Researcher: The target is a bacterial BPL/LPL catalytic domain-containing protein: MPWLFRDTGCRTGSYNMEYDESLAKTLLVSDHAFVVRVYGWHPPAISLGWHQDVSEIDIDAAATAGIDVVRRPTGGRAILHSDEVTYSVVMVASQKGVLSVYQSISEALTRGLRALGAPVVLEKSQPHFPSLYRSPSSVACFASAARYEIQISGRKLVGSAQRRYARPDGQEVVLQHGSILLGNDHLRIVDFMKHLDGDQRVRMREELREKTIDLSSALGRVVKSEEVILALRKGFEEAWGIVFSANGGQEAGETAAGRGAGIV

The starting nanobody, numbered sequentially along its chain, is: EVQLVESGGGLVQPGRSLTLSCAASGFTFSTYLMGWYRQAPGKQRELVAAIVDKYIKYADSVKGRFTISRDNAKNSIYLQMNSLRPEDTALYYCAAIDTDGSGKIYWGQGTQVTVSS

A model of the two together, with the target as the first chain:
Amino acid sequence: MPWLFRDTGCRTGSYNMEYDESLAKTLLVSDHAFVVRVYGWHPPAISLGWHQDVSEIDIDAAATAGIDVVRRPTGGRAILHSDEVTYSVVMVASQKGVLSVYQSISEALTRGLRALGAPVVLEKSQPHFPSLYRSPSSVACFASAARYEIQISGRKLVGSAQRRYARPDGQEVVLQHGSILLGNDHLRIVDFMKHLDGDQRVRMREELREKTIDLSSALGRVVKSEEVILALRKGFEEAWGIVFSANGGQEAGETAAGRGAGIV
Amino acid sequence: EVQLVESGGGLVQPGRSLTLSCAASGFTFSTYLMGWYRQAPGKQRELVAAIVDKYIKYADSVKGRFTISRDNAKNSIYLQMNSLRPEDTALYYCAAIDTDGSGKIYWGQGTQVTVSS
């Protein structure tokens, strides 16, 4: 199966979400190539999870700040997309491959990010063990279908979500996309959440600051999207043993001139 | 209860046209992948055309001759079959696939299309 690597540059929130959904729905009815896409957001955008109530977002404040508000096809909580590289993977997989696909993508991302010099580790979410249960022989079994998180020093660098669509042939179309933080502008999301009092807003900002990290902070320098994109392409090629088709970078990215159109 | 009711089949001469219809009920029509399949005697059922949202797929053997369309207000899909050939002779089935759920395929009873001189 051919793989395409597409850099569609910085686009609006509507463009980005329609593009990811278009790739996924095309594979519901076709056997076209699988795609790894990288992109950015201009203007910045808040994406709501598929089932999330839009009333949680202060639409007027977002509009005043020049921020798009869009709904994404995947679940999860609202995210402010700004200083980041966003990735998406659209492919066909068997129905039994949910965790292995998530792990496989995380391993490819990790390979690329490590080559950039980031000290990322791939971690499973773990329940907290009381000190009485630190023995290797556990009385409490905490088996869970943990998602593989990409972290630096226990702080989340990449936020991902996955959606699956059933195909007529019994396989599934997988759409997974996520944000790789370049800076900390994502923290501003608290300013666009409705129904938070001042104390709740402070706590949410502090929680996000403590639990997340960006590449620029981790490497002690400004990290440009272009260097991350090159590293990710190599990461997928090496981790998956694939070669992206030469034509992949030129197709859907041929709208207005954007970064990386026709390159990589 | 999911129900799919096909109509519009019949006997036609080669080169002529037919329009098949499928009326659907019992599910949220606009979110399902809908399709036309056909099965000739002694052969496996094969996809003819599928539609989800604005995205459409045709079997190579019918591309350019057949057109699938969808009317969400009427909970219906259609198959316009032009330039019919004897090899298009088959029992044609409407199908609905819940792509957000289990992927279960719901089938109609089928409508016969016979192309002969």

Modeller: Every structure here, and every gain, loss or tie, is computed rather than measured.

Researcher: Up, down or flat: binding with isoleucine in place of Thr99, in the binder's CDR3?

Modeller: Predicted flat, so the starting design remains the running best. Isoleucine keeps threonine's packing against target Leu28 and its backbone hydrogen bond with target Ala166, and adds contact with Tyr165. That bond needs no particular side chain, which may explain the tolerance.

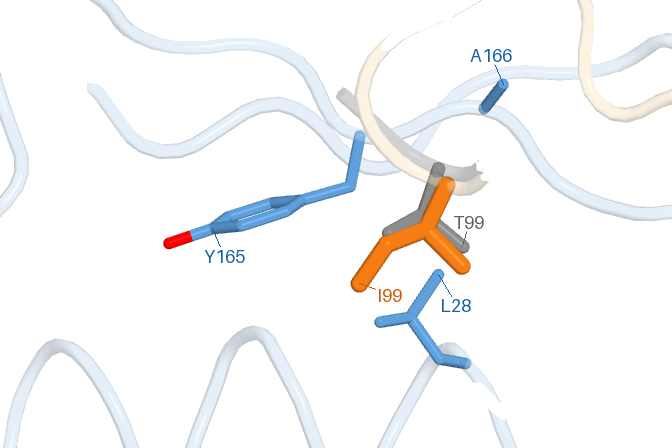
Isoleucine (orange) in place of Thr99 (gray), with target Leu28, Tyr165 and Ala166 (blue). Only one of the repeated predictions is pictured each time, with dashes for its possible hydrogen bonds; the text goes by what most predictions agree on, which may be fewer bonds.

Researcher: Does binding rise with proline in place of Gly103, also in CDR3?

Modeller: No, it is predicted to fall sharply. Glycine only grazes target Ala166, and the variant has no reliable placement. Proline may forbid a backbone shape the loop needs.

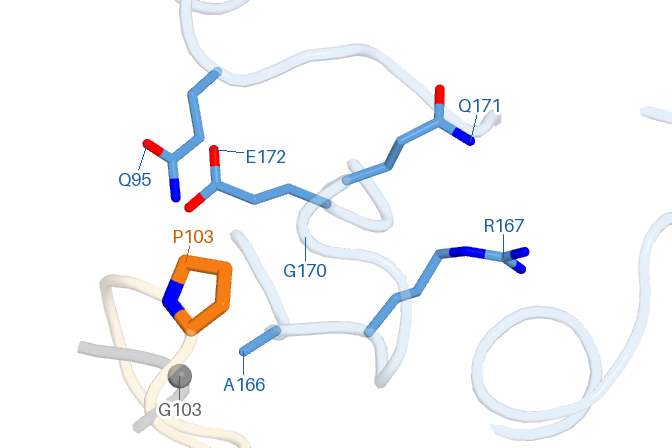
Proline in place of Gly103, with target Gln95, Ala166 and Arg167.

Researcher: What happens to affinity with glycine in place of Asp98 and glutamine in place of Thr99?

Modeller: Predicted affinity falls. Asp98 brushes target Ala166, and Thr99 bonds to its backbone. The new contacts are uncertain, and neither change can be blamed alone.

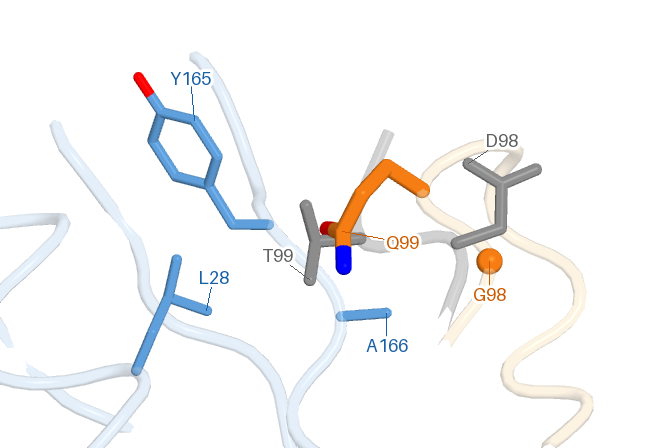
Glycine and glutamine in place of Asp98 and Thr99, overlaid on the earlier pose, with target Leu28, Tyr165 and Ala166.

Researcher: Up, down or flat with valine in place of Thr99 and aspartate in place of Ser102?

Modeller: Down, by prediction, with no dependable pose. Thr99 rests against target Leu28, while Ser102 has no steady partner. Since the similar isoleucine is tolerated at 99, the new charge is suspect, but this step doesn't isolate it.

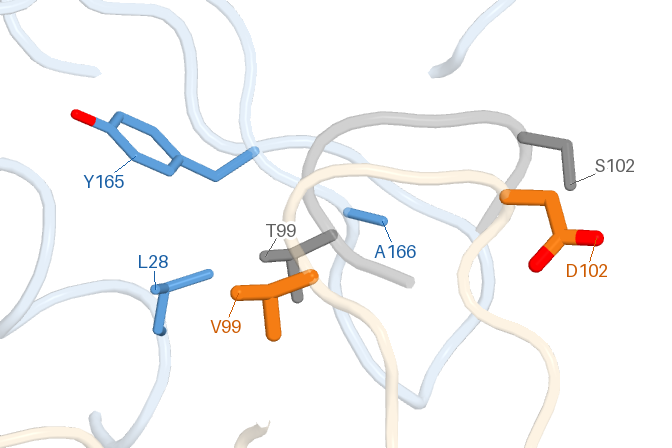
Valine and aspartate in place of Thr99 and Ser102, with target Leu28, Tyr165 and Ala166.

Researcher: Does binding rise with tryptophan in place of Leu33 in CDR1 and tyrosine in place of Ile56 in CDR2?

Modeller: Yes, predicted binding rises greatly, making this the running best. The pose shifts. Leucine meets only target Pro168, whereas tryptophan spans Pro168 and the helical Leu28, and can offer its ring NH for the new hydrogen bond to Leu28's backbone. Position 56 goes from grazing target Val29 to packing against Ala256 and Gly262. Either larger side chain, or both, may be responsible.

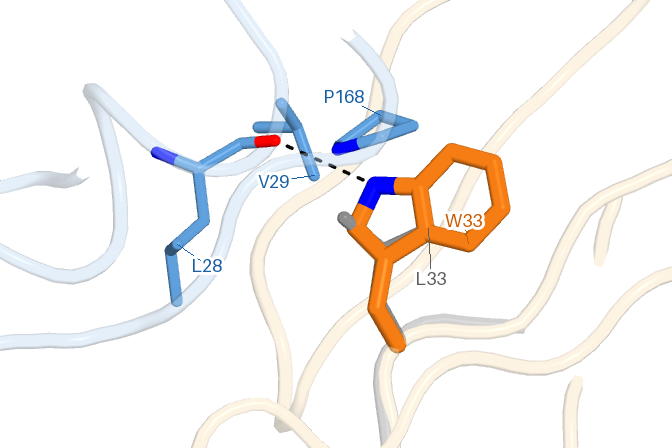
Tryptophan in place of Leu33, the old binder overlaid on the new pose, with target Leu28, Val29 and Pro168.

Researcher: What happens to affinity with asparagine in place of Tyr55 and glutamine in place of Lys57, both in CDR2?

Modeller: Computed affinity drops steeply, and the pose is uncertain. Tyr55 lies against target Ser22 and Lys25, and Lys57 against target Val29 and Ser30. Shorter amides probably cover that helix less well.

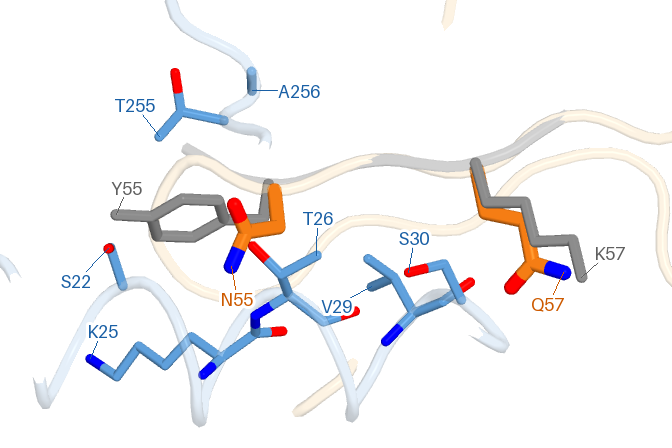
Asparagine and glutamine in place of Tyr55 and Lys57, overlaid on the earlier pose, with target Ser22, Lys25, Val29 and Ser30.

Researcher: Up, down or flat with tryptophan in place of Lys54, in CDR2?

Modeller: Predicted far down. Lysine has no steady target contact and the variant cannot be placed reliably, so contacts don't explain the loss.

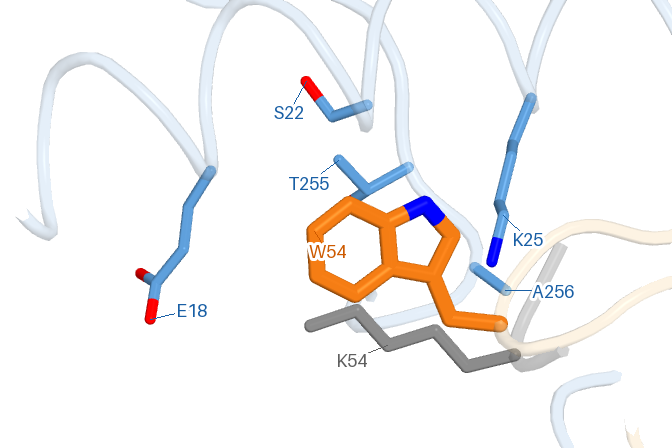
Tryptophan in place of Lys54, overlaid on the earlier pose, with target Glu18, Ser22 and Lys25.

Researcher: Does binding rise with tryptophan in place of Tyr55?

Modeller: No, modelled binding falls heavily, leaving no trustworthy pose. Tyrosine's fit against target Ser22 and Lys25 apparently takes more than an aromatic ring; its shape or hydroxyl may matter.

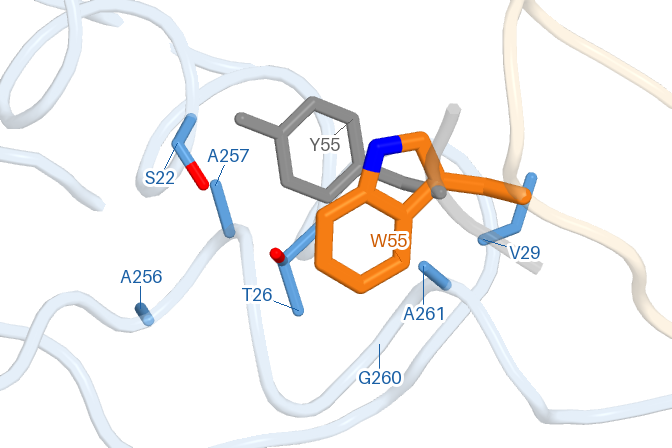
Tryptophan in place of Tyr55, with target Ser22, Thr26 and Val29.

Researcher: What happens to affinity with serine in place of Tyr58, in CDR2?

Modeller: Predicted affinity rises greatly, and this becomes the running best. Neither residue contacts the target steadily, so the effect looks indirect, perhaps a smaller side chain letting the binder settle. Binder Ala50 now meets target Val29, and binder Ile105 meets target Pro168. The gain comes despite binder Thr99 leaving target Leu28 and binder Asp53 nearing the like-charged target Glu21.

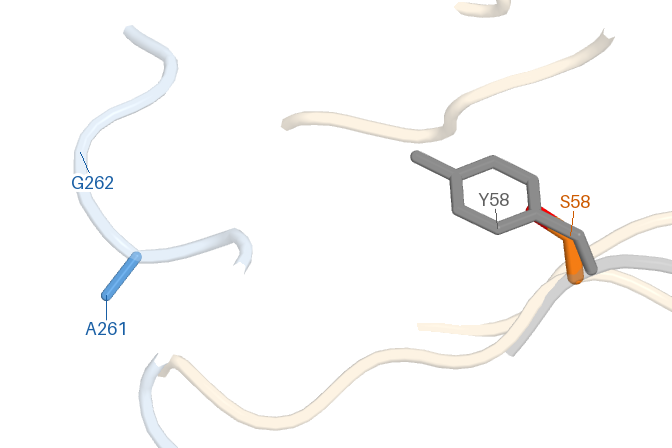
Serine in place of Tyr58, with target Ala261 and Gly262.

Researcher: Up, down or flat with glutamate in place of Tyr55?

Modeller: Far down in the prediction, with no clear placement. Tyrosine now covers target Ser22, Lys25 and Ala257. A carboxylate could pair with that lysine, but seemingly cannot replace the ring's packing.

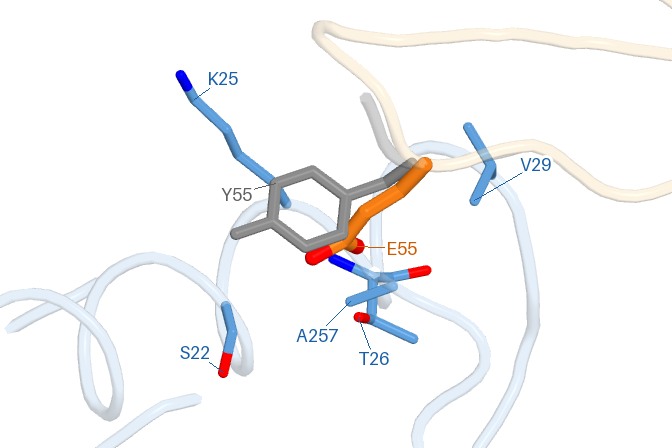
Glutamate in place of Tyr55, overlaid on the earlier pose, with target Ser22, Lys25 and Ala257.

Researcher: Does binding rise with asparagine in place of Gly103?

Modeller: No, it is expected to fall. Glycine skims target Gln95 and Ala166. Asparagine reaches target Gly170, and binder Ile97 gains target Ala166. Added contact doesn't explain a loss; the loop may need glycine's flexibility.

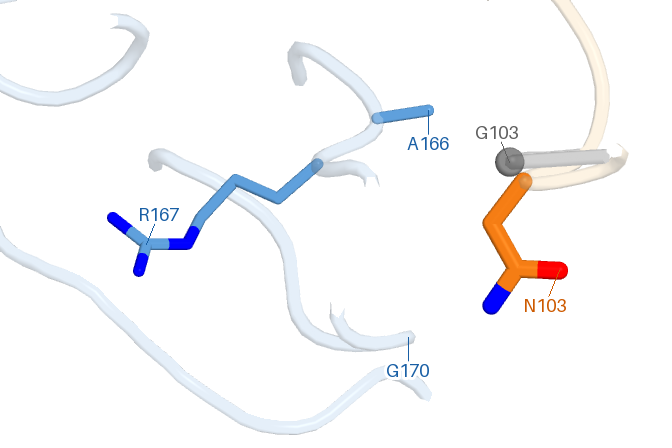
Asparagine in place of Gly103, with target Ala166, Arg167 and Gly170.

Researcher: What happens to affinity with phenylalanine in place of Lys54 and alanine in place of Ser102?

Modeller: Modelled affinity falls sharply. Position 54 goes from brushing target Ala261 to packing against Arg259, and binder Thr99 regains target Leu28. However, position 102 loses its backbone hydrogen bond to target Gln95. Either change could carry the cost.

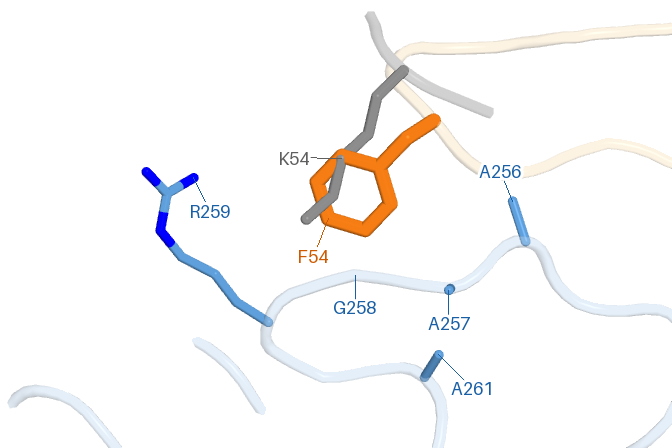
Phenylalanine in place of Lys54, with target Arg259 and Ala261.

Researcher: Up, down or flat with asparagine in place of Tyr56 and serine in place of Gly103?

Modeller: Predicted down. Tyr56 by now only grazes target Val29 and Ala261, and asparagine just skims Val29. Serine adds a hydrogen bond to target Arg167's backbone and contact with Gly170. The loss fits a preference for glycine, though this step cannot separate the changes.

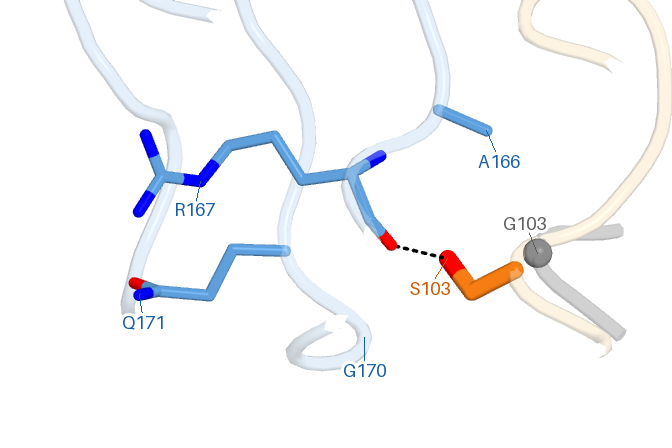
Serine in place of Gly103, with target Arg167 and Gly170.

Researcher: Does binding rise with threonine in place of Tyr56 and serine in place of CDR3's Asp100?

Modeller: No, computed binding falls, and the pose shifts. Threonine keeps only the light touch on target Val29, while aspartate's salt bridge to target Arg163 becomes a hydrogen bond from serine. Losing the charge pair plausibly contributes.

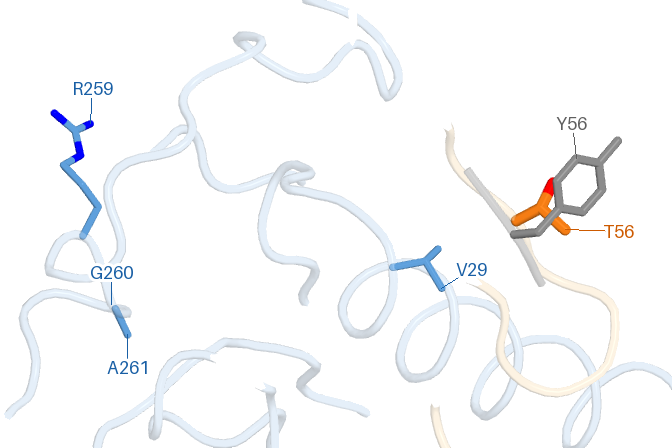
Threonine in place of Tyr56, with target Val29 and Ala261.

Researcher: What happens to affinity with arginine in place of Ile97 and isoleucine in place of Asp98, in CDR3?

Modeller: Predicted affinity drops steeply. Position 97 trades target Pro168 for Ala166, which position 98 no longer brushes. In the shifted pose, binder Trp33 leaves target Leu28 for Ala166 and Arg167, and binder Ala50 loses target Val29. Binder Tyr37 gains a bond to target Pro168's backbone, but that apparently cannot repay the lost helix contacts.

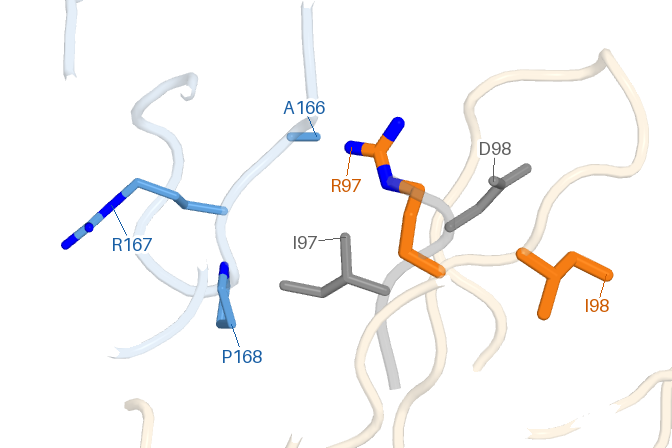
Arginine and isoleucine in place of Ile97 and Asp98, with target Ala166, Arg167 and Pro168.

Researcher: Up, down or flat with proline in place of Asp100?

Modeller: Down, as modelled. Proline hardly reaches target Arg163, and binder Ile105 loses target Pro168. Serine also forfeits the salt bridge, suggesting the negative charge matters.

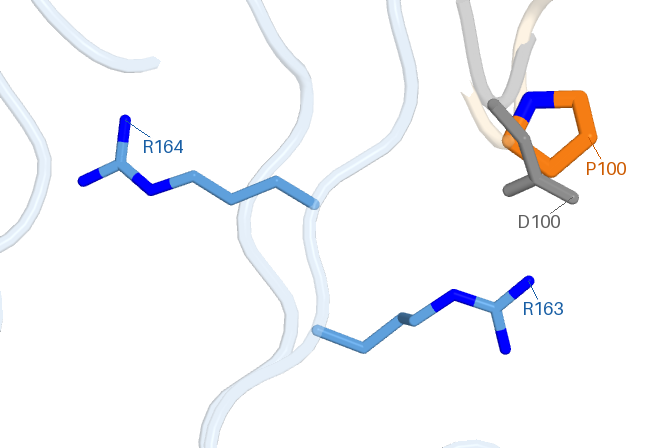
Proline in place of Asp100, with target Arg163 and Arg164.

Researcher: Does binding rise with lysine in place of Tyr55?

Modeller: No, it is predicted to fall a long way. In a shifted pose, lysine still meets target Ser22 and Lys25, even hydrogen bonding to Ser22, but loses Ala257. A flexible, charged chain seems a poor substitute for tyrosine's flat ring.

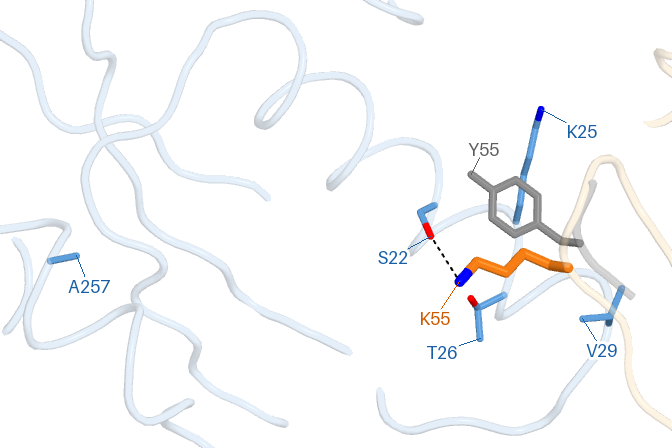
Lysine in place of Tyr55, with target Ser22, Lys25 and Ala257.

Researcher: Which design is best overall?

Modeller: The one carrying tryptophan in place of Leu33, tyrosine in place of Ile56 and serine in place of Tyr58. It has a confidently modelled interface and is predicted to bind far better than the start: EVQLVESGGGLVQPGRSLTLSCAASGFTFSTYWMGWYRQAPGKQRELVAAIVDKYYKSADSVKGRFTISRDNAKNSIYLQMNSLRPEDTALYYCAAIDTDGSGKIYWGQGTQVTVSS

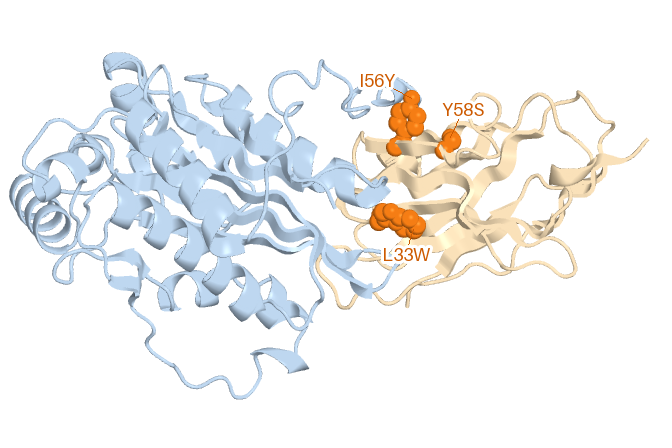
The final complex, with the target pale blue, the binder pale orange and the changed side chains as orange spheres.

Researcher: What does this target want from a binder?

Modeller: The predictions favor gripping both the target helix around Lys25 and the strand leading to Pro168. The binder's large aromatic Trp33 bridges them, though its benefit is never separated from Tyr56's. Along the helix, the binder offers nonpolar Ala50 and Val52, Lys57's long chain, an acidic Asp53 paired with target Lys25, and Tyr55, which outperforms every replacement tried.

In CDR3, they favor hydrophobic Ile97 and Ile105 against target Pro168, an acid at 100 for target Arg163, and backbone hydrogen bonds from 99 to target Ala166 and from 102 to target Gln95. Outside the main contacts, they prefer serine to tyrosine at binder position 58, and glycine at 103. They disfavor proline at 100 or 103, aromatic bulk at 54, and new contacts gained at the expense of the hold on the helix.